# An arginine in a loop: reading a Nudix hydrolase surface

The most distinctive residue of this site is an arginine in a loop, with a second arginine close by in sequence and several acids further along the chain. An antibody meeting this surface must deal with both signs of charge. The target is a NUDIX hydrolase from Deinococcus, possibly shown as a single domain. Nudix enzymes typically cleave nucleoside diphosphates linked to other groups.

Target sequence: MASPASSREASAGAASSAAPTPGAGGVVLDAAGQVLLVRYRSGAWAFPKGHVEVGETFAQTAVREVHEETGVTATPLAPLPDTRYTNDRGEARVIHWFVMRAAPTDPVAAPTALEDTFAEGGFFPAEQAAGMLTYPEDQQLLRAALALTSGVNSR

Starting antibody, heavy and light variable domains: VH: QVQLQQSGAEVMKPGASVKISCKGTGYTSTNYKTEWVKQRPGHGLERIGEISSNSGSTNYNEKFRGKATFTADKSSKTAYMQLSSLTSEDSAVYYCARLGSGPGGLGYWGQGTSVTVSS VL: DVLMTQTPLSLPVSLGDQASISCRSSQSLVDDDGVTLLEWYLQKPGQSPKLLIYKVSDRASGVPDRFSGSGSGTDFTLKISRVEAEDLGVYYCFQSLKSPLTFGGGTKLEIK

Folding the sequences together gives this model.
Amino acid sequence: MASPASSREASAGAASSAAPTPGAGGVVLDAAGQVLLVRYRSGAWAFPKGHVEVGETFAQTAVREVHEETGVTATPLAPLPDTRYTNDRGEARVIHWFVMRAAPTDPVAAPTALEDTFAEGGFFPAEQAAGMLTYPEDQQLLRAALALTSGVNSR
Amino acid sequence: QVQLQQSGAEVMKPGASVKISCKGTGYTSTNYKTEWVKQRPGHGLERIGEISSNSGSTNYNEKFRGKATFTADKSSKTAYMQLSSLTSEDSAVYYCARLGSGPGGLGYWGQGTSVTVSS
Amino acid sequence: DVLMTQTPLSLPVSLGDQASISCRSSQSLVDDDGVTLLEWYLQKPGQSPKLLIYKVSDRASGVPDRFSGSGSGTDFTLKISRVEAEDLGVYYCFQSLKSPLTFGGGTKLEIK
């Protein structure tokens, strides 16, 4: 079975001698506590993320990538644990995560414009999102994000 | 169940324009992409491009830029493709398709719309 | 554009034979997360295309296990272990990694 086991394997592929390529992303919550997810054309549901650009902090990367990939403007609230994986090309990746708040926007004026990479996306109730996420580490990130924001969301 | 229903067959004169519709039912996501595919008689499948239901953003294969124009009506869950300046090369069956539920890949396809351009 | 080349163009078989169809892409189909975005479709006469395989080797719902996909990088194969009459038609590979998304030229599976 060549393809399914090698995609986002946490801690796999430690044979690479190169430093992991950094990325950043966001677990984005709206005012109702719904969670922003994107669906890759592969069928996998995940959080938006992307590569760090020269001169960016990881928080700046997360804000930019969330906006570029989904059109959502969001503000980082707190860091979440990093995730690490080795892709099918043998490339080590580290992703720096933030729990984020979507800007309070007029629903009519807040379009979600998905980047070409993604087939679907949007905000989902947190319990539903937990069941949709493809990767176990993303499910753990969601739980951490909800724990950190339980008092903040109620404000 | 997700279904894609396309508009009926069209017989057109050279130089005319035609607009094909693709209406989706049963799909719960509000932010998806509709793919358009051409198949001339005796030929293979050729992807024309796609349109996002939410933003209206389009991506065309360069071969079809200026030939095909996509629009969408979010409230009716209907995507449209207009073909302009028709020639015999545009005589084909045209399909719409969307990503299927659960597994990856284009799991939902319309029944196809035949366009025949004759003088 | 990513060019998808299928061989053979026509594959005559007897029922019960094994069939093998090749697809080669002009560039790697592996995305940033290590997923290979290669799919196979079957179009039976008079019908819309139907998804058979996604992610190189994963069968779509309802697809019999006599269909198997394999390959990596740029070189992919669809195998049918025992051809049945319902398997006849045209098979297409498809890459969904890079716009414009592209099909292979097709392989017609037909009776000798």

The arginine is Arg41, its neighbour is Arg39, and the acids include Glu115, Asp116 and Glu120. Antibody residues are numbered sequentially along each chain. Structures and binding outcomes alike are computed from models of the complex, not measured. Each step tests substitutions on the incumbent, the best design so far.

## Outer loops of the heavy chain, and CDR-L3

Step 1. Characterise the effect of heavy Y27D with light S96A on binding to the target. Tyr27 sits in CDR-H1 and Ser96 in CDR-L3; the incumbent's model has no reliable placement, so their contacts are unknown.

Prediction: binding suffers, and the incumbent stays. The new Asp27 and Ala96 have no dependable placement either. One substitution adds a negative charge and the other removes a hydroxyl, but the contacts cannot say which matters.

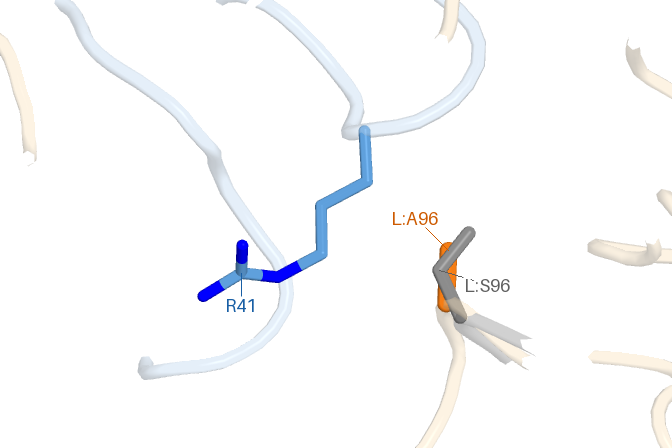
Close-up of light S96A, with the old side chain gray, the new one orange and target residue Arg41 blue. Only one of the repeated predictions is pictured each time, with dashes for its possible hydrogen bonds; a bond that most other predictions lack is treated as absent in the text.

Step 2. Does the variant with heavy K33Y and heavy G102N bind the target more tightly than the incumbent does? Lys33 is in CDR-H1 and Gly102 in CDR-H3; what either touches is still unresolved.

Prediction: no, less tightly. The incumbent is kept. A positive charge gives way to an aromatic ring, and a bare glycine gains a polar side chain. Neither new residue can be placed with confidence, so the cause stays open.

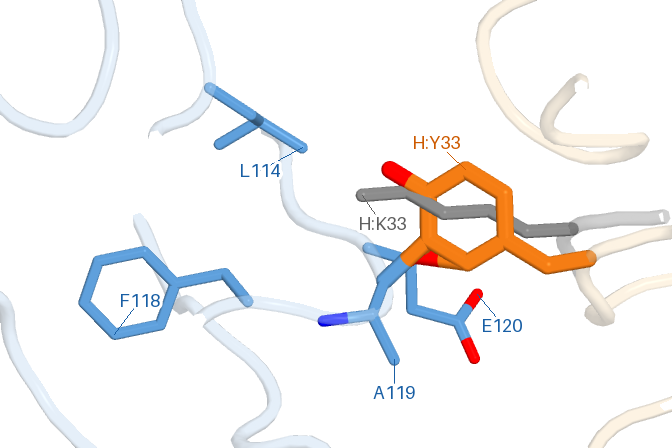
Close-up of heavy K33Y near target residues Leu114, Phe118, Ala119 and Glu120, with the old binder laid onto the new pose.

Step 3. Is binding better after heavy K33Y together with heavy N54F, or not? Asn54 lies in CDR-H2, and the model gives no trustworthy contacts for it or for Lys33.

Prediction: not better; it's worse, and the incumbent holds. Tyr33 and Phe54 also lack a reliable placement. K33Y has now appeared in two losing pairs, which raises suspicion without isolating it.

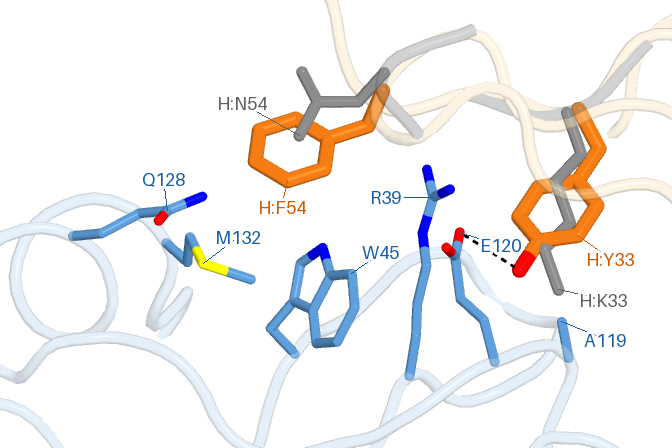
Close-up of heavy K33Y and heavy N54F, with the old binder laid onto the new pose and target residues including Arg39, Trp45, Ala119 and Glu120.

## CDR-H3 beside the light chain

Step 4. Is it true that heavy G104F plus light V30W would leave binding to the target unaffected? Gly104 is in CDR-H3 and Val30 in CDR-L1, both with contacts unknown.

Prediction: no, binding would drop, so the incumbent remains. Both substitutions bring in large aromatic side chains. Crowding is a possible reason, but no readable contact confirms it.

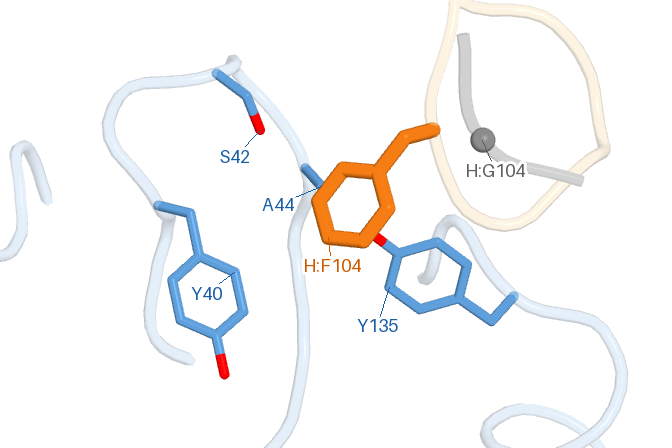
Close-up of heavy G104F, with the old binder laid onto the new pose and target residues Tyr40, Ser42, Ala44 and Tyr135.

Step 5. Characterise the effect of heavy N59T on binding to the target. Asn59 is in CDR-H2, and its surroundings are not settled in the model.

Prediction: binding is essentially unaltered, and the incumbent is retained. Thr59 has no dependable contacts either. Both residues are polar and uncharged, which may be why little changes.

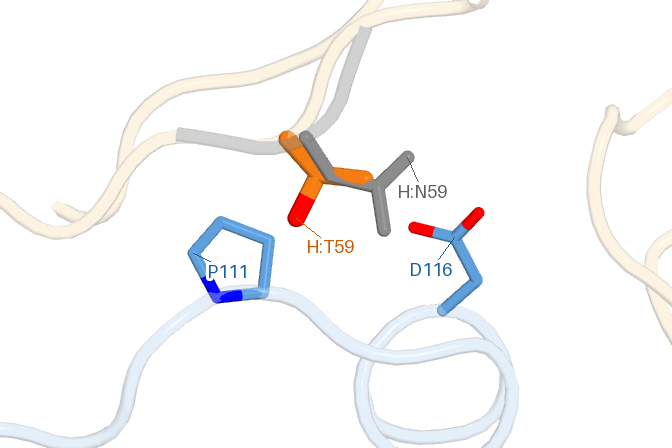
Close-up of heavy N59T near target residues Pro111 and Asp116, with the old binder laid onto the new pose.

Step 6. Does the variant with heavy G104R and light V35I bind the target more tightly than the incumbent does? Gly104 returns, now paired with Val35 of CDR-L1; neither has a known contact.

Prediction: no, less tightly, and the incumbent stands. V35I is a modest change in size, while G104R adds both bulk and charge. That makes Arg104 the likelier problem, though the model shows no contact to prove it.

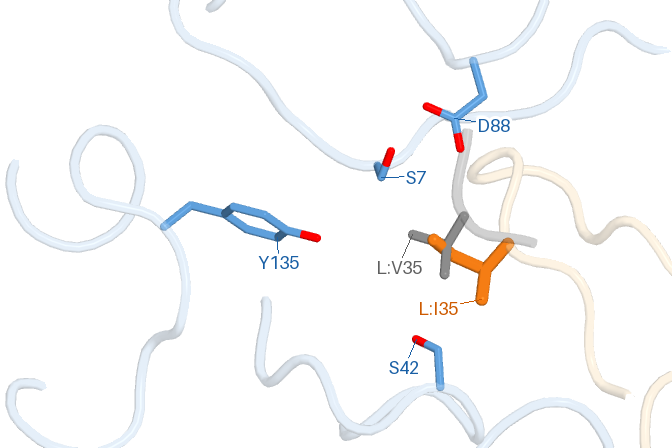
Close-up of light V35I, with target residues Ser7, Ser42, Asp88 and Tyr135.

Step 7. Is binding better after light S28Y with light D58A, or not? Ser28 belongs to CDR-L1 and Asp58 to CDR-L2, and their roles at the interface cannot be read.

Prediction: not better; essentially unchanged. The incumbent continues. Tyr28 and Ala58 remain without a reliable placement, so the pair could be harmless or could hide opposing effects.

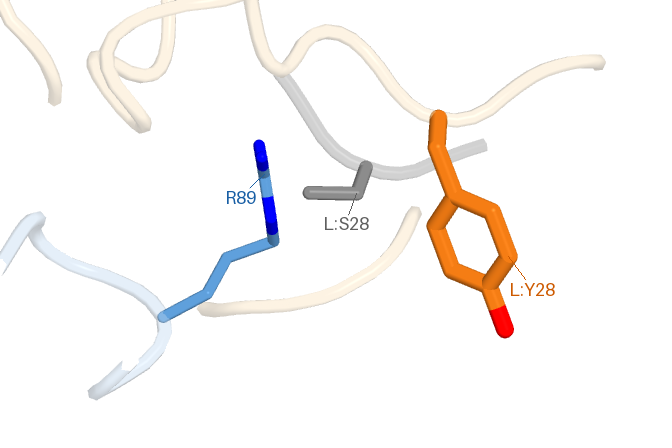
Close-up of light S28Y near target residue Arg89.

Step 8. Is it true that light D33T plus light L37E would leave binding to the target unaffected? Both positions are in CDR-L1, again without resolved contacts.

Prediction: no, binding would drop, and the incumbent is unchanged. One substitution removes a negative charge, and the other puts one in place of a greasy side chain. The contacts do not show which does the harm.

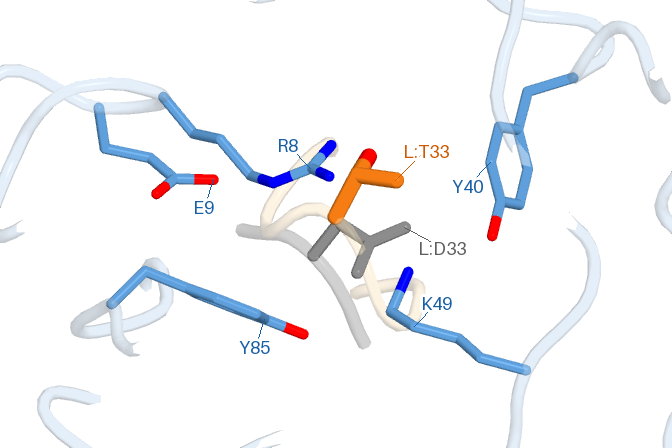
Close-up of light D33T, with target residues including Arg8, Tyr40, Lys49 and Tyr85.

## CDR-H1, CDR-H2 and the arginine pair

Step 9. Characterise the effect of heavy Y27W on binding to the target. Tyr27, in CDR-H1, still has no known partner.

Prediction: binding is about the same, and the incumbent stays. Trp27 finds no lasting contact with the target. Exchanging one aromatic residue for another probably matters little here.

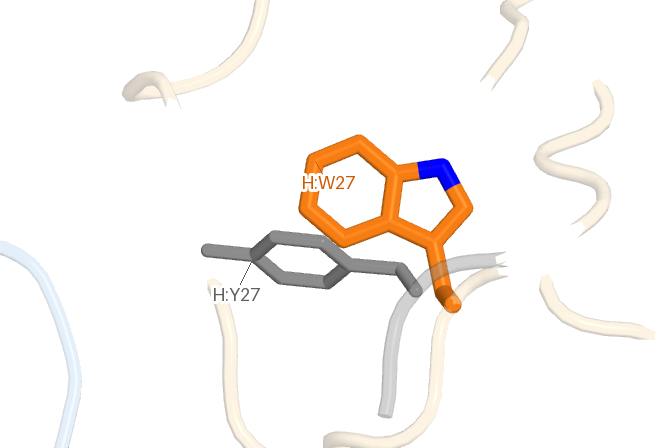
Close-up of heavy Y27W, with the old binder laid onto the new pose and no target residue close enough to be drawn.

Step 10. Does the heavy S101K variant bind the target more tightly than the incumbent does? Ser101 is in the middle of CDR-H3, and its contacts are undetermined.

Prediction: no, less tightly, so the incumbent is kept. This substitution acts alone, so the loss belongs to it. A small polar residue becomes a long, positively charged one, but Lys101 has no dependable contact that explains the result.

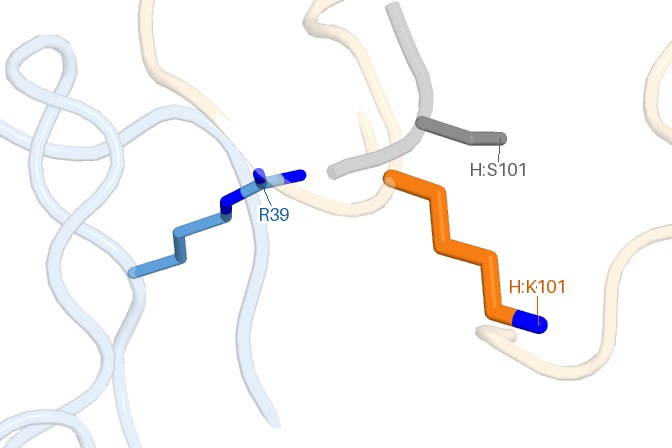
Close-up of heavy S101K near target residue Arg39.

Step 11. Is binding better after heavy S52L with heavy L99S, or not? Ser52 is in CDR-H2 and Leu99 near the start of CDR-H3; neither has a resolved contact.

Prediction: better, yes, and by a large margin. The pair is carried forward as the new incumbent. Contacts can now be read: Leu52 rests against Ala113 and Leu114, while Ser99 only grazes Arg39 and Ala119. Greasy Leu52 suits its nonpolar neighbours, a likely benefit, but the two substitutions are not separated.

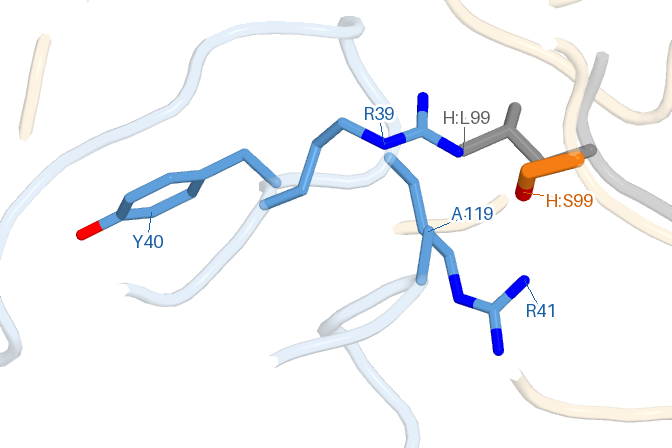
Close-up of heavy L99S, with target residues Arg39, Tyr40, Arg41 and Ala119.

Step 12. Is it true that heavy S99F plus heavy G100Q would leave binding to the target unaffected? In CDR-H3, Ser99 has its slight contact with Arg39 and Ala119, and Gly100 makes a backbone hydrogen bond to Arg39.

Prediction: no, binding would drop far, and the incumbent remains. Phe99 lies against Arg41 and Ala119, Gln100 keeps the backbone bond, and the side chain of heavy Asn31 gains a hydrogen bond to the backbone of Pro111. Lost are a backbone hydrogen bond from heavy Pro103 to Arg39 and one from light Asp32 to His51. Those losses may contribute, but they hardly account for so large a fall.

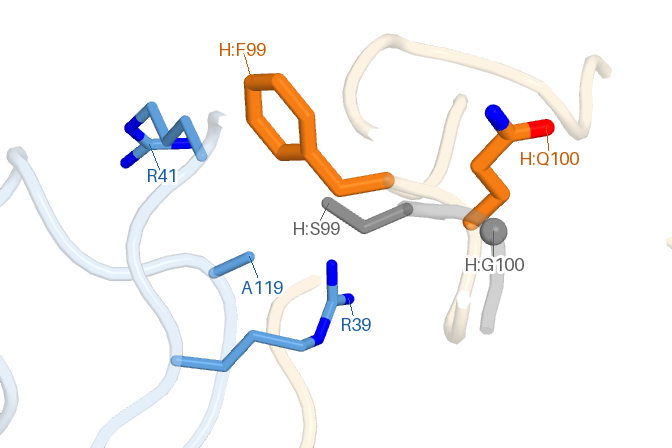
Close-up of heavy S99F and heavy G100Q, with target residues Arg39, Arg41 and Ala119.

## Both chains across the charged surface

Step 13. Characterise the effect of heavy Y32F with light S28G on binding to the target. Tyr32 in CDR-H1 lightly meets Glu120, and Ser28 in CDR-L1 lightly meets Arg89.

Prediction: binding suffers badly, and the incumbent stays. Neither Phe32 nor Gly28 is reliably placed. Both substitutions remove a hydroxyl beside a charged residue, a possible reason, yet the original contacts look too slight to explain the size of the loss.

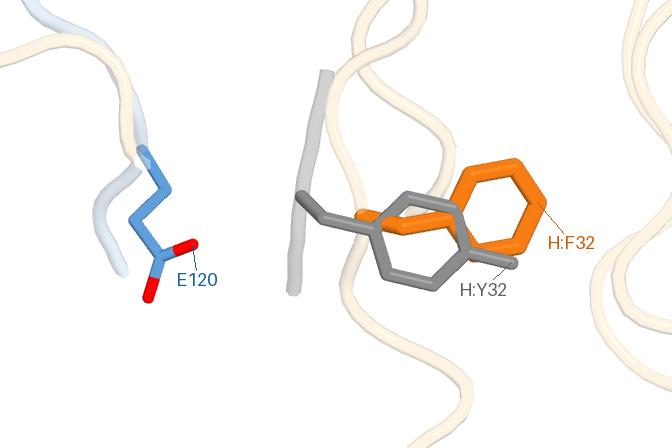
Close-up of heavy Y32F near target residue Glu120, with the variant laid onto the earlier design's pose.

Step 14. Does the variant with heavy S99F and light D33E bind the target more tightly than the incumbent does? Ser99 still only skims Arg39 and Ala119, while Asp33 in CDR-L1 forms a salt bridge with Lys49 and a hydrogen bond to Tyr85.

Prediction: yes, more tightly, and both substitutions are carried forward. Phe99 lies against Arg41 and Ala119, and Glu33 keeps both of Asp33's bonds. The pose shifts: heavy Ser29 now rests against Glu120, and the side chains of heavy Asn31 and Lys33 reach the backbones of Ala113 and Asp116. Heavy Glu35 and Glu50 lose salt bridges with Arg41, while heavy Arg47 moves away from that like charge. An aromatic ring against an arginine is a plausible gain, but S99F also sits in the failed step 12 pair, so its value depends on its company.

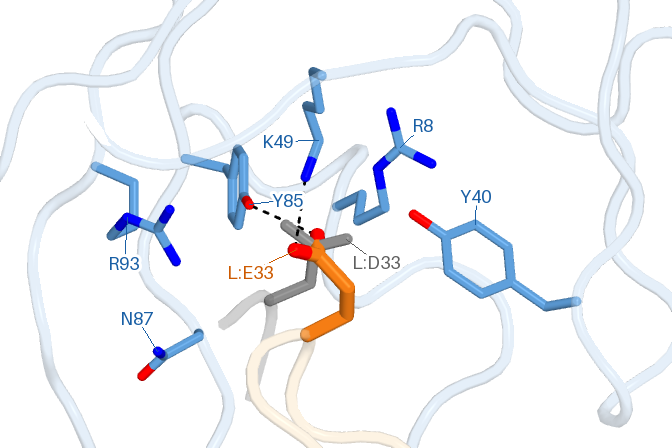
Close-up of light D33E, with target residues including Tyr40, Lys49, Tyr85 and Asn87.

Step 15. Is binding better after heavy P103G, or not? Pro103, in CDR-H3, makes only a slight contact with Arg39.

Prediction: better, yes, and P103G joins the new incumbent. Gly103 makes a backbone hydrogen bond to Arg39, while heavy Ser101 gives one up. In CDR-H1, Thr30 takes over from Ser29 at Glu120, with a hydrogen bond and close contact, and also meets Phe124. Small, flexible glycine probably lets the loop settle more easily than rigid proline.

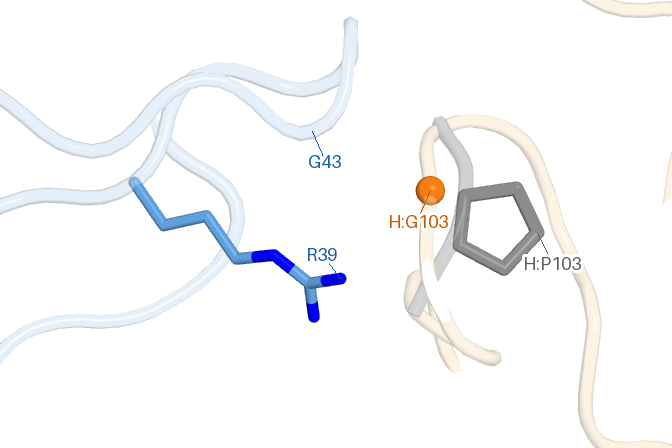
Close-up of heavy P103G, with target residues Arg39 and Gly43.

Step 16. Is it true that heavy N54L plus light V30N would leave binding to the target unaffected? The side chain of Asn54 in CDR-H2 hydrogen-bonds to the backbone of Pro111, and Val30 in CDR-L1 rests against Asp88.

Prediction: no, binding would drop, and the incumbent holds. Leu54 merely brushes Pro111, while Asn30 still rests against Asp88. Ser29 replaces Thr30 at Glu120, and the Phe124 contact goes. Leucine's side chain cannot form the hydrogen bond asparagine made, a likely part of the loss.

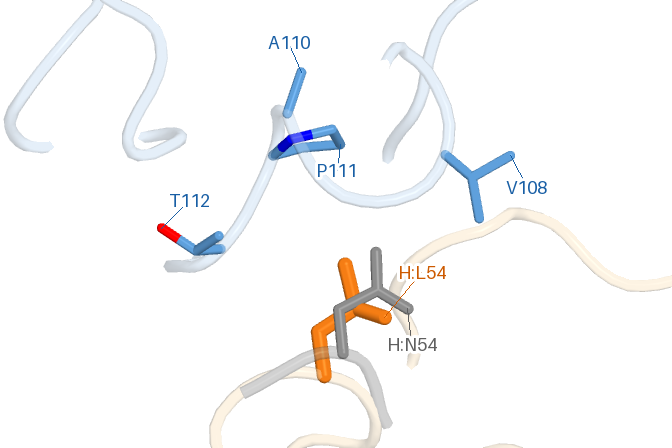
Close-up of heavy N54L, with target residues Val108, Ala110, Pro111 and Thr112.

Step 17. Characterise the effect of heavy N59D with heavy G100K on binding to the target. Asn59 in CDR-H2 lightly meets Asp116, and Gly100 in CDR-H3 lightly meets Arg39.

Prediction: binding suffers badly, and the incumbent is retained. Neither Asp59 nor Lys100 has a reliable placement. Each substitution brings a charge near a target residue of the same sign, so repulsion is a reasonable inference, with the blame unassigned.

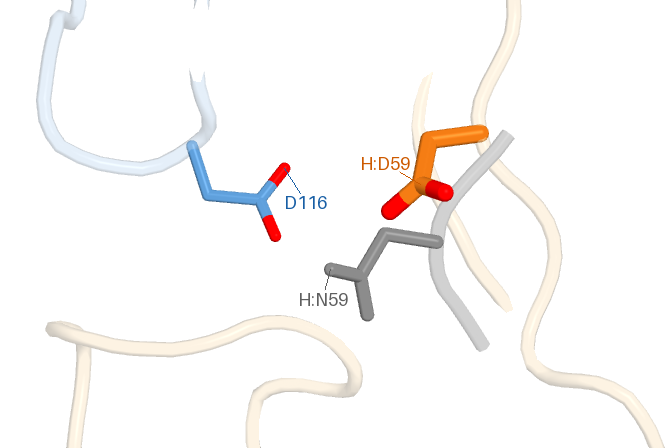
Close-up of heavy N59D near target residue Asp116.

The best design overall is therefore the incumbent from step 15, predicted to bind far better than the start. It carries heavy S52L, L99F and P103G, and light D33E.

Final antibody, heavy and light variable domains: VH: QVQLQQSGAEVMKPGASVKISCKGTGYTSTNYKTEWVKQRPGHGLERIGEILSNSGSTNYNEKFRGKATFTADKSSKTAYMQLSSLTSEDSAVYYCARFGSGGGGLGYWGQGTSVTVSS VL: DVLMTQTPLSLPVSLGDQASISCRSSQSLVDDEGVTLLEWYLQKPGQSPKLLIYKVSDRASGVPDRFSGSGSGTDFTLKISRVEAEDLGVYYCFQSLKSPLTFGGGTKLEIK

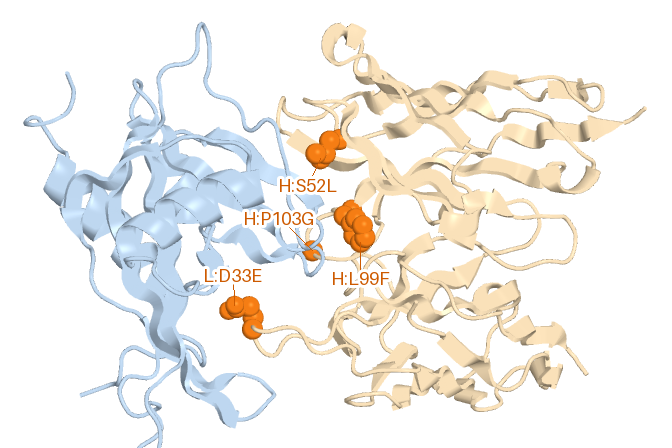
The whole final complex, with the target pale blue, the binder pale orange and the side chains that differ from the start shown as orange spheres.

## What this target wants from a binder

Around Arg39 and Arg41, the predictions favor a slim, flexible CDR-H3. Glycine at heavy 103 is the clearest case, since it was tested alone. Glycines 103, 104 and 105 all use their backbones to bond the stretch from Arg39 to Ser42. Larger residues at 100 and 104 lose each time, though always in pairs, and lysine at 101 loses alone. Phenylalanine at heavy 99 suits Arg41 and Ala119 in the final design, but not in every combination.

Near Ala113 and Leu114, a greasy side chain such as Leu52 is favored. The neighbouring backbone wants polar partners: heavy Asn31, Lys33, Asn54 and Ser55 all reach it. Replacing Lys33 or Asn54 never helps, though those tests were all paired. At heavy 59, near Asp116, a neutral polar residue is tolerated, and an added acid is best avoided.

On the light chain, an acid at 33 matches Lys49, and Asp32 forms a salt bridge with Arg89. Leu37 rests against Ser42, so a greasy residue looks suitable there. The main thing to avoid is placing like charges together. The final model still has some, with heavy Lys33 and Arg47 near Arg41 and heavy Glu50 near Asp116.